Substitutions in a minibinder against a bacterial phycobilisome protein

Target, a bacterial phycobilisome protein: MTQQKLNIHSLKQYLKNRSPIELIEDITELFSKIQPVKDYYQIKVYPENEKELIAKCKKSIEHEFFPSRGLGKIRLAAAKKAIAEYKKLCKADSNLIDAMLFYVEQGVKFTDAYGEINESFYMSMEGMYEKAVIIIIKAGLEDEFRERCRKIMLDTSDMGCGFHDTLCEIYEENF

Starting minibinder: DEEREKLLRRAARYLRRFVRLEAWRAEQRIKAGMDPDRAIRRALRNIRIIYRFLVRAFENGDVDFMDAFDDLADELGN

Structure prediction before any mutation:
Amino acid sequence: MTQQKLNIHSLKQYLKNRSPIELIEDITELFSKIQPVKDYYQIKVYPENEKELIAKCKKSIEHEFFPSRGLGKIRLAAAKKAIAEYKKLCKADSNLIDAMLFYVEQGVKFTDAYGEINESFYMSMEGMYEKAVIIIIKAGLEDEFRERCRKIMLDTSDMGCGFHDTLCEIYEENF
Amino acid sequence: DEEREKLLRRAARYLRRFVRLEAWRAEQRIKAGMDPDRAIRRALRNIRIIYRFLVRAFENGDVDFMDAFDDLADELGN
Repeated sequence: MTQQKLNIHSLKQYLKNRSPIELIEDITELFSKIQPVKDYYQIKVYPENEKELIAKCKKSIEHEFFPSRGLGKIRLAAAKKAIAEYKKLCKADSNLIDAMLFYVEQGVKFTDAYGEINESFYMSMEGMYEKAVIIIIKAGLEDEFRERCRKIMLDTSDMGCGFHDTLCEIYEENF
Repeated sequence: DEEREKLLRRAARYLRRFVRLEAWRAEQRIKAGMDPDRAIRRALRNIRIIYRFLVRAFENGDVDFMDAFDDLADELGN
């Protein structure tokens, strides 16, 4: 007395026998009940939503380093959380890479403006730079990001604490 | 192979980062009044924990260990 289990082949046979109207009804029912289905069609129907999401993510990052008022609080956890939340929704690797490199660029800009911070700060920048480079290589996007990664590395030329040396190591190993 | 070699270099880079972090943390703890010998022993214990984590990641071919590393490094700072 076993329940019959549906497989992909049987599902396809069932769907082939349904009319276009019935398939629309099936999909709209899934959409109304299942959050992952809603998310799938939201991005598919409104692809420009990803553009707005990445812009919001980058604004969040910039605010942690350079708010419109006062000195930046440099809440690295908050900036990294913004990237992590964007990652859950993004479809384009290039946008995720852009946000990750932007985080590092803001850190470098902050260091230029205010001088040396501490080891925890530099390690966060090094880690994010390396994670971004790993994604670039996995996605085959070297041509798009090589020069930006190189510029970040060179912009740290006057920075110590092993920061510049570490970025050079990462860059030269992968580019 | 080339992918294992890249993973080894990455693990070594993360170990180096953690040693720098723990040395800095030990200095902060001493400044805050911790006995220097105790601060050094804590740092060495934490480095051994991270070393074992990274060796396991390398042996398992875990190319995505970085987020778990960050969580562990933060936990050891408490």

All structures and effects on binding described here were computed, and none has been tested by experiment.

1. In the binder's first helix, p.Arg20Leu was predicted to be neutral relative to the starting design. Arg20 had formed salt bridges with target Glu119 and Glu126, whereas leucine only packed against Glu119. Elsewhere, binder Asp64 lost its salt bridge to target Lys138. Nonpolar contact may have offset the lost charge pairing. The starting design remained the template, the best design so far and the basis for the next variant.

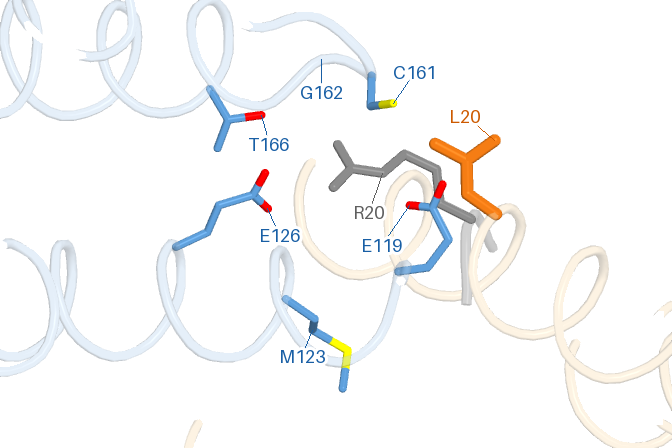
Binder p.Arg20Leu near target Glu119 and Glu126, with the old side chain in gray, the new one in orange and target residues in blue. Each close-up shows one of several predicted models, with close polar atoms joined by dashes; a bond that most other predictions lack is treated as absent in the text.

2. The helix 1 substitution p.Arg13Lys was predicted to weaken binding greatly. Arg13 had paired with target Glu130, Glu169 and Glu173 while lying against Thr166 and Ile170. With lysine, the binder could not be placed reliably. Charge alone was apparently insufficient, perhaps because lysine lacks the broad guanidinium group that lets arginine bridge several carboxylates.

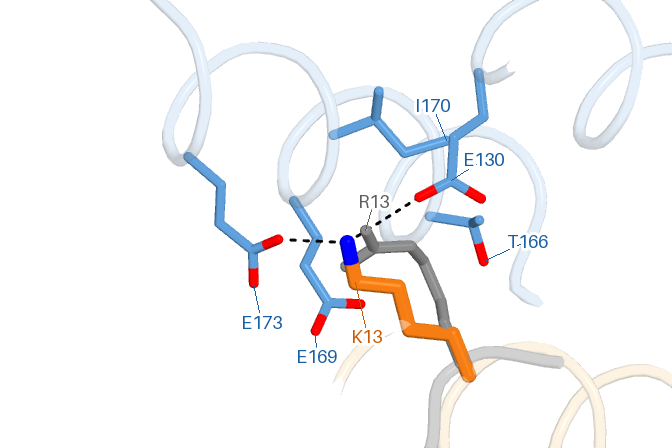
Binder p.Arg13Lys with target Glu130, Thr166, Glu169, Ile170 and Glu173.

3. Combining p.Arg17Thr/p.Asp67Met, in helices 1 and 3 respectively, was predicted to be strongly deleterious. Arg17 had rested on target Met123 and formed salt bridges with Glu126 and Glu130, while Asp67 had paired with target Lys131. Neither replacement carried a charge, and no dependable binding mode emerged. The loss could not be assigned to either substitution alone.

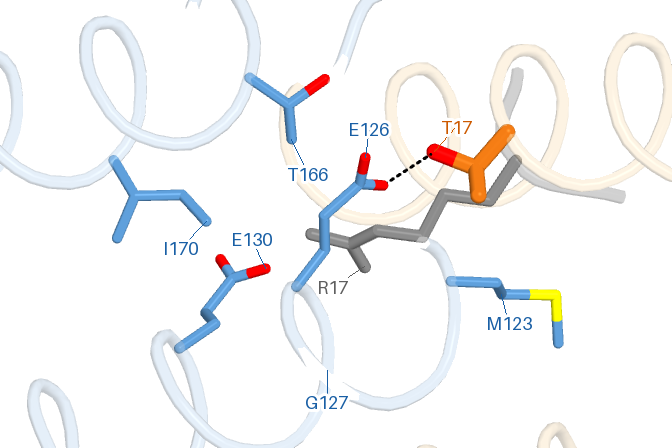
Binder p.Arg17Thr with target Met123, Glu126 and Glu130.

4. No appreciable change in binding was predicted for p.Arg20Lys. In place of arginine's salt bridges to target Glu119 and Glu126, lysine packed against Glu119 and donated a hydrogen bond to the backbone of target Cys161. This looked like an even exchange, and the template kept its arginine.

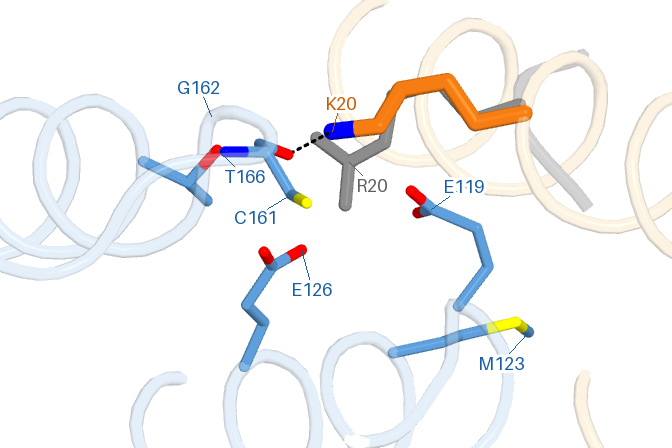
Binder p.Arg20Lys with target Glu119, Glu126 and Cys161.

5. The variant p.Arg16Val, in helix 1, was predicted to strengthen binding and became the template. Arg16 had formed a salt bridge with target Glu169, but valine made no lasting contact. Binder Arg13 now packed against Glu169 and left target Ile170, binder Lys6 hydrogen-bonded to target Asn174, and binder Arg10 packed against target Glu130. Binder Arg17 lost its packing on target Glu126 and its salt bridge to Glu130. The benefit was probably indirect, with a crowded row of arginines settling differently once one was removed.

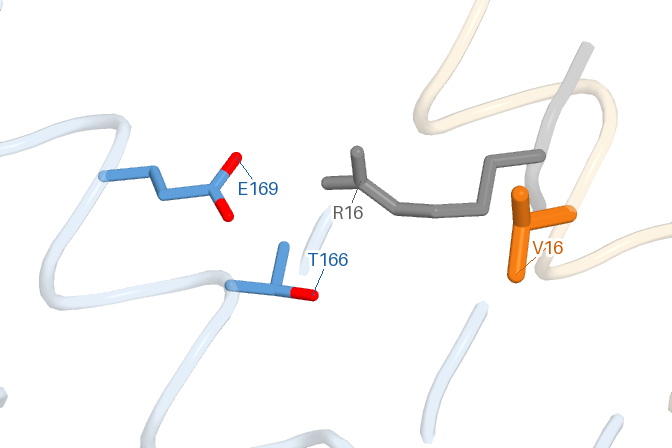
Binder p.Arg16Val with target Thr166 and Glu169.

6. On this template, p.Arg20Met was predicted to diminish binding sharply. Arg20 had lain against target Glu119 and Cys161 and paired with the Glu119 carboxylate, whereas the methionine variant had no well-defined placement. Lost charge was an incomplete explanation, since leucine had been tolerated. The position may have mattered more once Arg16 was gone.

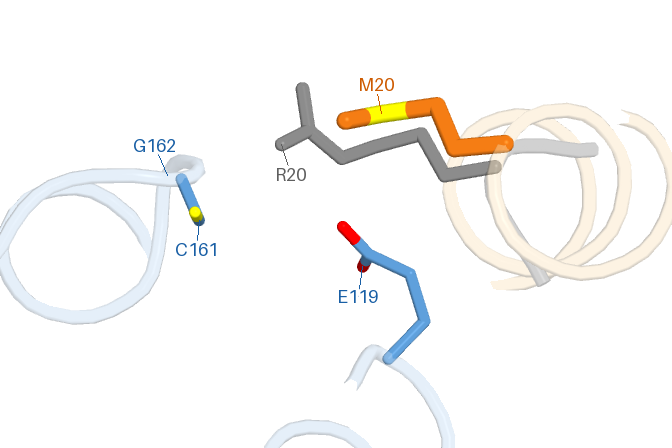
Binder p.Arg20Met with target Glu119, Cys161 and Gly162.

7. A boost in binding was predicted for p.Tyr14Lys in helix 1, and it was carried forward. Both tyrosine and lysine only grazed target Gly127 and Glu130. Elsewhere, binder Arg13 regained target Ile170 and binder Trp24 packed against target Asn118 and Glu119, while binder Lys6 lost its hydrogen bond to target Asn174. Extra positive charge may have suited this acidic surface, although lysine's own contacts did not explain the gain.

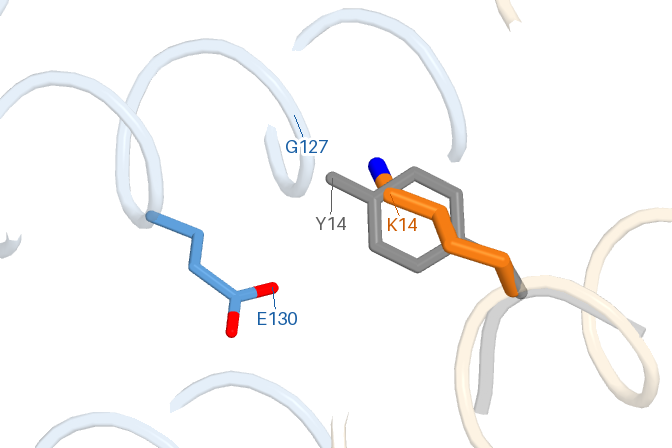
Binder p.Tyr14Lys with target Gly127 and Glu130.

8. Further along helix 1, p.Leu21Asn was predicted to be highly deleterious. Leucine had packed against target Glu119, Ser120 and Met123, and with asparagine the modeled complex became uncertain. A polar amide was probably a poor partner for the methionine side chain, and asparagine also tends to destabilize helices.

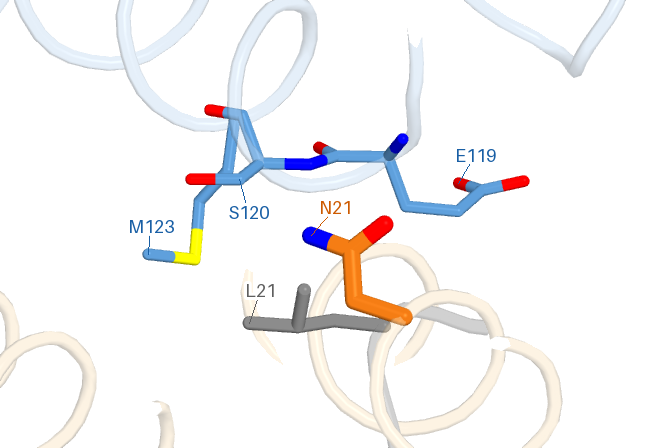
Binder p.Leu21Asn, laid onto the template's pose, with target Glu119, Ser120 and Met123.

9. The pair p.Arg17Tyr/p.Met66Ala was predicted to weaken binding severely. In this template, Arg17 formed salt bridges with target Glu119 and Glu126, lay on Met123 and hydrogen-bonded to the Cys161 backbone. Met66, in helix 3, packed against target Glu130 and Lys131. The variant could not be docked with confidence. Tyrosine removed a charge and alanine removed nonpolar bulk, so either or both could have been responsible.

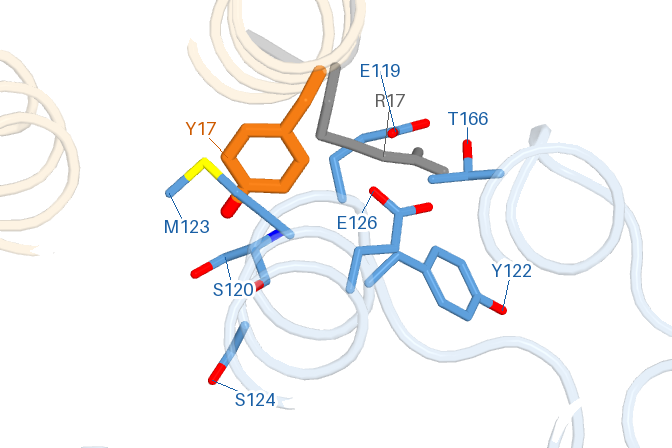
Binder p.Arg17Tyr, laid onto the template's pose, with target Glu119, Met123 and Glu126.

10. In helix 3, p.Asp70Asn was predicted to diminish binding. Aspartate had formed a salt bridge with target Lys131, whereas asparagine merely brushed target Met123. Because these side chains are nearly the same size and shape, the result suggested that the negative charge was what counted. Asp70 was retained.

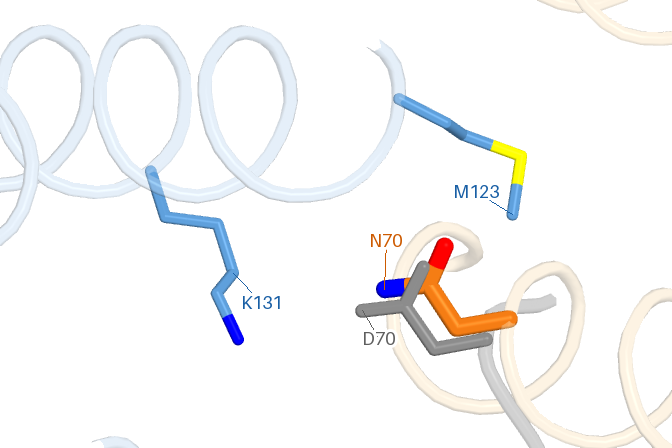
Binder p.Asp70Asn with target Met123 and Lys131.

11. A large loss of binding was predicted for p.Arg10His in helix 1. Arg10 had packed against target Glu130 and Ile134 and formed a salt bridge with Glu130. Histidine left the binder without a reliable position. Its rigid, mostly uncharged ring may have been poorly shaped to engage that glutamate.

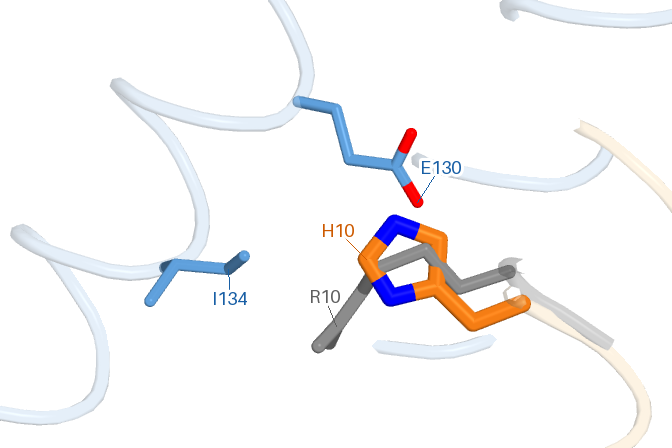
Binder p.Arg10His with target Glu130 and Ile134.

12. The substitution p.Asp64Ala, in the loop before helix 3, was predicted to be very deleterious. Asp64 made only marginal contact with target Lys138 in this template, yet alanine yielded no trustworthy complex. The contacts did not account for so large an effect. Aspartates often cap the start of a helix, so the cause may have lain in the binder's own structure.

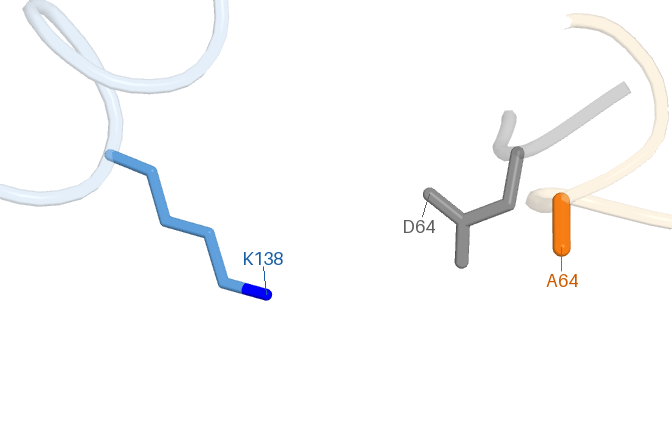
Binder p.Asp64Ala with target Lys138.

13. Reversing a charge with p.Arg20Glu was predicted to weaken binding markedly. Arg20 had paired with target Glu119, packed against it and Cys161, and hydrogen-bonded to the Cys161 backbone. Glutamate instead placed a negative charge beside Glu119, making repulsion a likely cause. Binder Arg9 also lost its packing on target Glu173. New contacts from binder Arg17 to target Gly162 and from binder Asp74 to target Lys80 did not compensate.

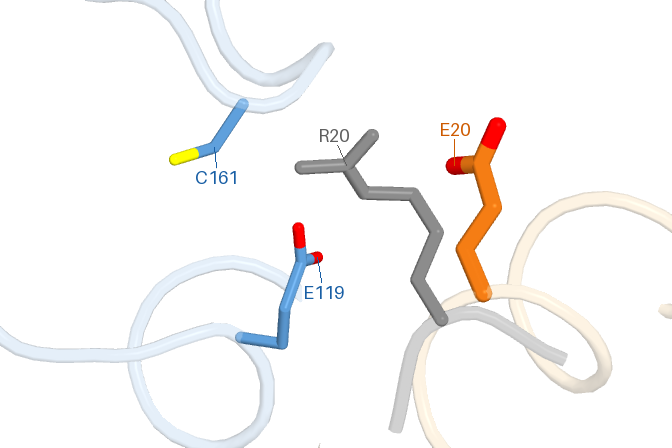
Binder p.Arg20Glu with target Glu119 and Cys161.

14. The variant p.Arg10Asp was predicted to diminish binding drastically. It replaced the arginine that had paired with target Glu130 and lain against Ile134, and no convincing bound arrangement was found. Aspartate presumably brought its carboxylate too near that of Glu130, turning attraction into repulsion.

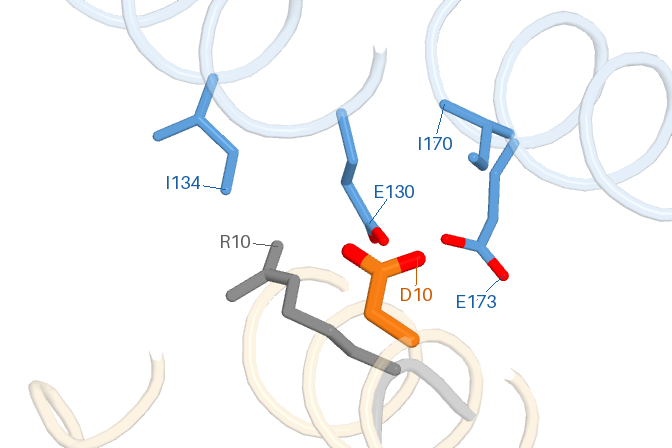
Binder p.Arg10Asp, laid onto the template's pose, with target Glu130, Ile134, Ile170 and Glu173.

15. Shortening a side chain with p.Leu21Val was predicted to be beneficial, and this variant became the template. Valine kept leucine's packing against target Glu119 and Met123 but no longer reached Ser120. Together with the asparagine result, this suggested that the site favored a nonpolar group, and that a compact one fitted more comfortably.

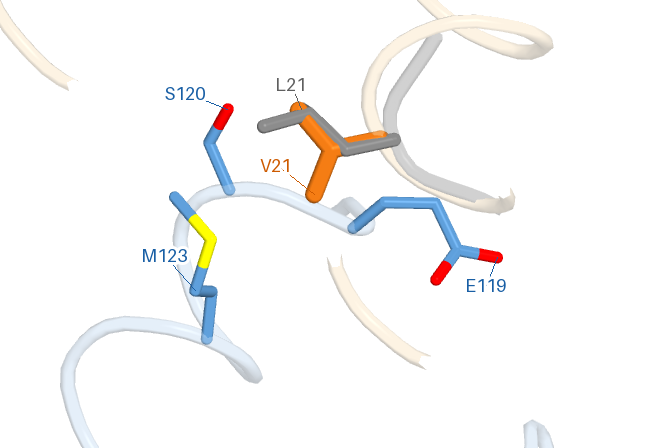
Binder p.Leu21Val with target Glu119, Ser120 and Met123.

16. In helix 1, p.Arg25Gln was predicted to be neutral. Arginine and glutamine each had only glancing contact with target Ser120, so the charge probably contributed little at this edge of the interface. The template was unchanged.

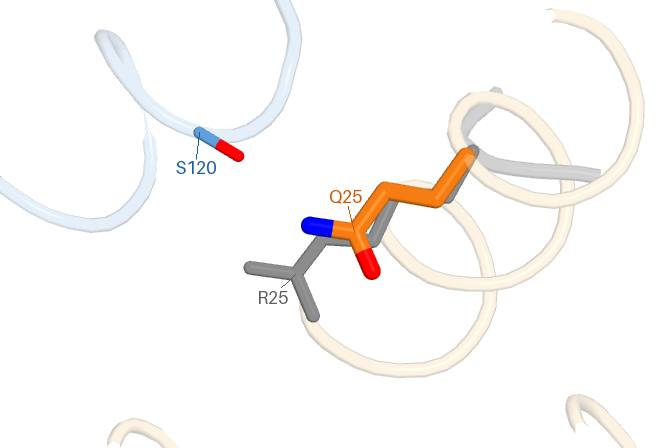
Binder p.Arg25Gln with target Ser120.

17. Together, p.Arg10Ser/p.Asp67Phe were predicted to boost binding, and both entered the template. Serine hydrogen-bonded to target Glu130, replacing arginine's salt bridge and its packing on Glu130 and Ile134. Phenylalanine gave up aspartate's salt bridge to target Lys131 and packed against Lys131, Ile134 and Ile135. Binder Lys14 gained a salt bridge to target Glu130, while binder Arg13 and Trp24 gained packing on target Thr166 and Ser120, respectively. Binder Arg13, Arg20 and Met66 lost packing on target Ile170, Cys161 and Gly127, respectively. The ring plausibly covered a hydrophobic patch while the small hydroxyl left room for Lys14, but neither substitution was tried alone.

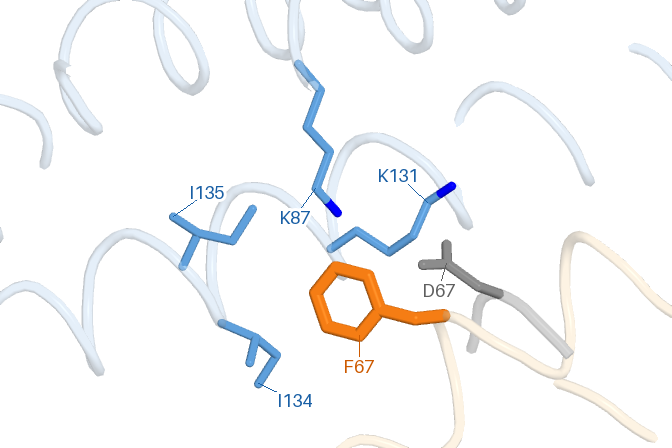
Binder p.Asp67Phe with target Lys131, Ile134 and Ile135.

18. The substitution p.Arg17Leu was predicted to be strongly deleterious. Arg17 had linked target Glu119, Glu126 and the Cys161 backbone while resting on Met123, and with leucine no binding mode could be assigned confidently. Leucine could offer nonpolar surface but neither salt bridges nor side-chain hydrogen bonds. This single change suggested that losing Arg17 might have sufficed to impair variants 3 and 9.

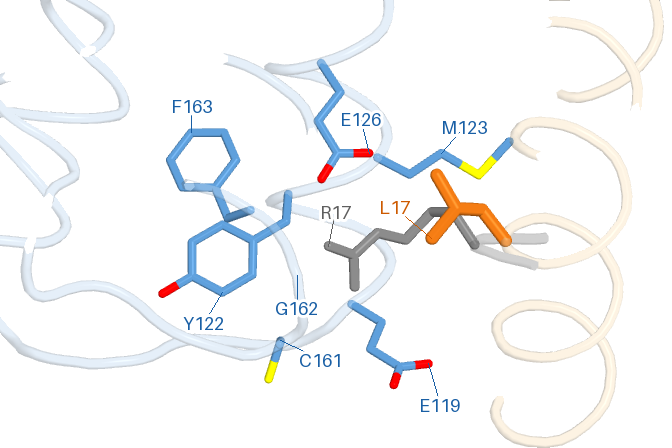
Binder p.Arg17Leu with target Glu119, Met123, Glu126 and Cys161.

The best design overall was variant 17, carrying p.Arg10Ser/p.Tyr14Lys/p.Arg16Val/p.Leu21Val/p.Asp67Phe. It was predicted to bind far more strongly than the starting design, and its interface was modeled with confidence.

Final minibinder: DEEREKLLRSAARKLVRFVRVEAWRAEQRIKAGMDPDRAIRRALRNIRIIYRFLVRAFENGDVDFMFAFDDLADELGN

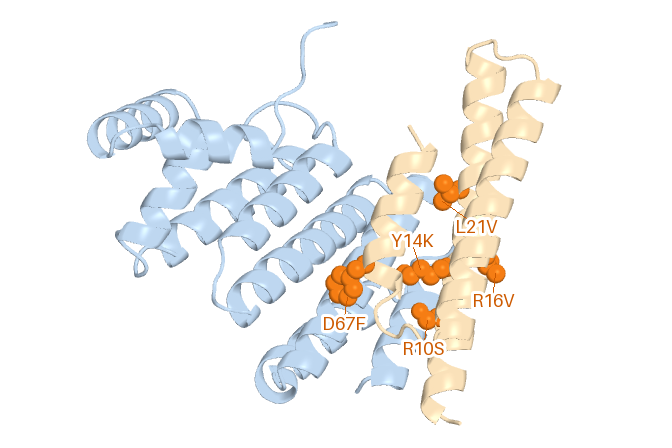
The final complex, with the target in pale blue, the binder in pale orange and side chains that differ from the start as orange spheres.

Against this target, the predictions favored a positively charged helix 1 facing the acidic surface. Its key residues were Arg13, against target Glu130, Glu169 and Glu173, and Arg17, against target Glu119, Glu126 and the Cys161 backbone. Binder Arg9, Lys14 and Arg20 supplied further salt bridges, although position 16 did better with valine than arginine. A compact nonpolar residue suited binder position 21 beside target Met123, with binder Trp24 packing nearby.

On helix 3, the predictions favored Asp70 opposite target Lys131, along with Asp64 in the preceding loop. Binder Met66 and Phe67 covered the nonpolar surface around target Ile134, with Phe67 supported only in combination with Ser10. The changes to avoid were replacing Arg13, even with lysine, or Arg17; placing acids at binder positions 10 or 20, beside target glutamates; introducing His10, Met20 or Asn21; and removing the carboxylate of Asp64 or Asp70.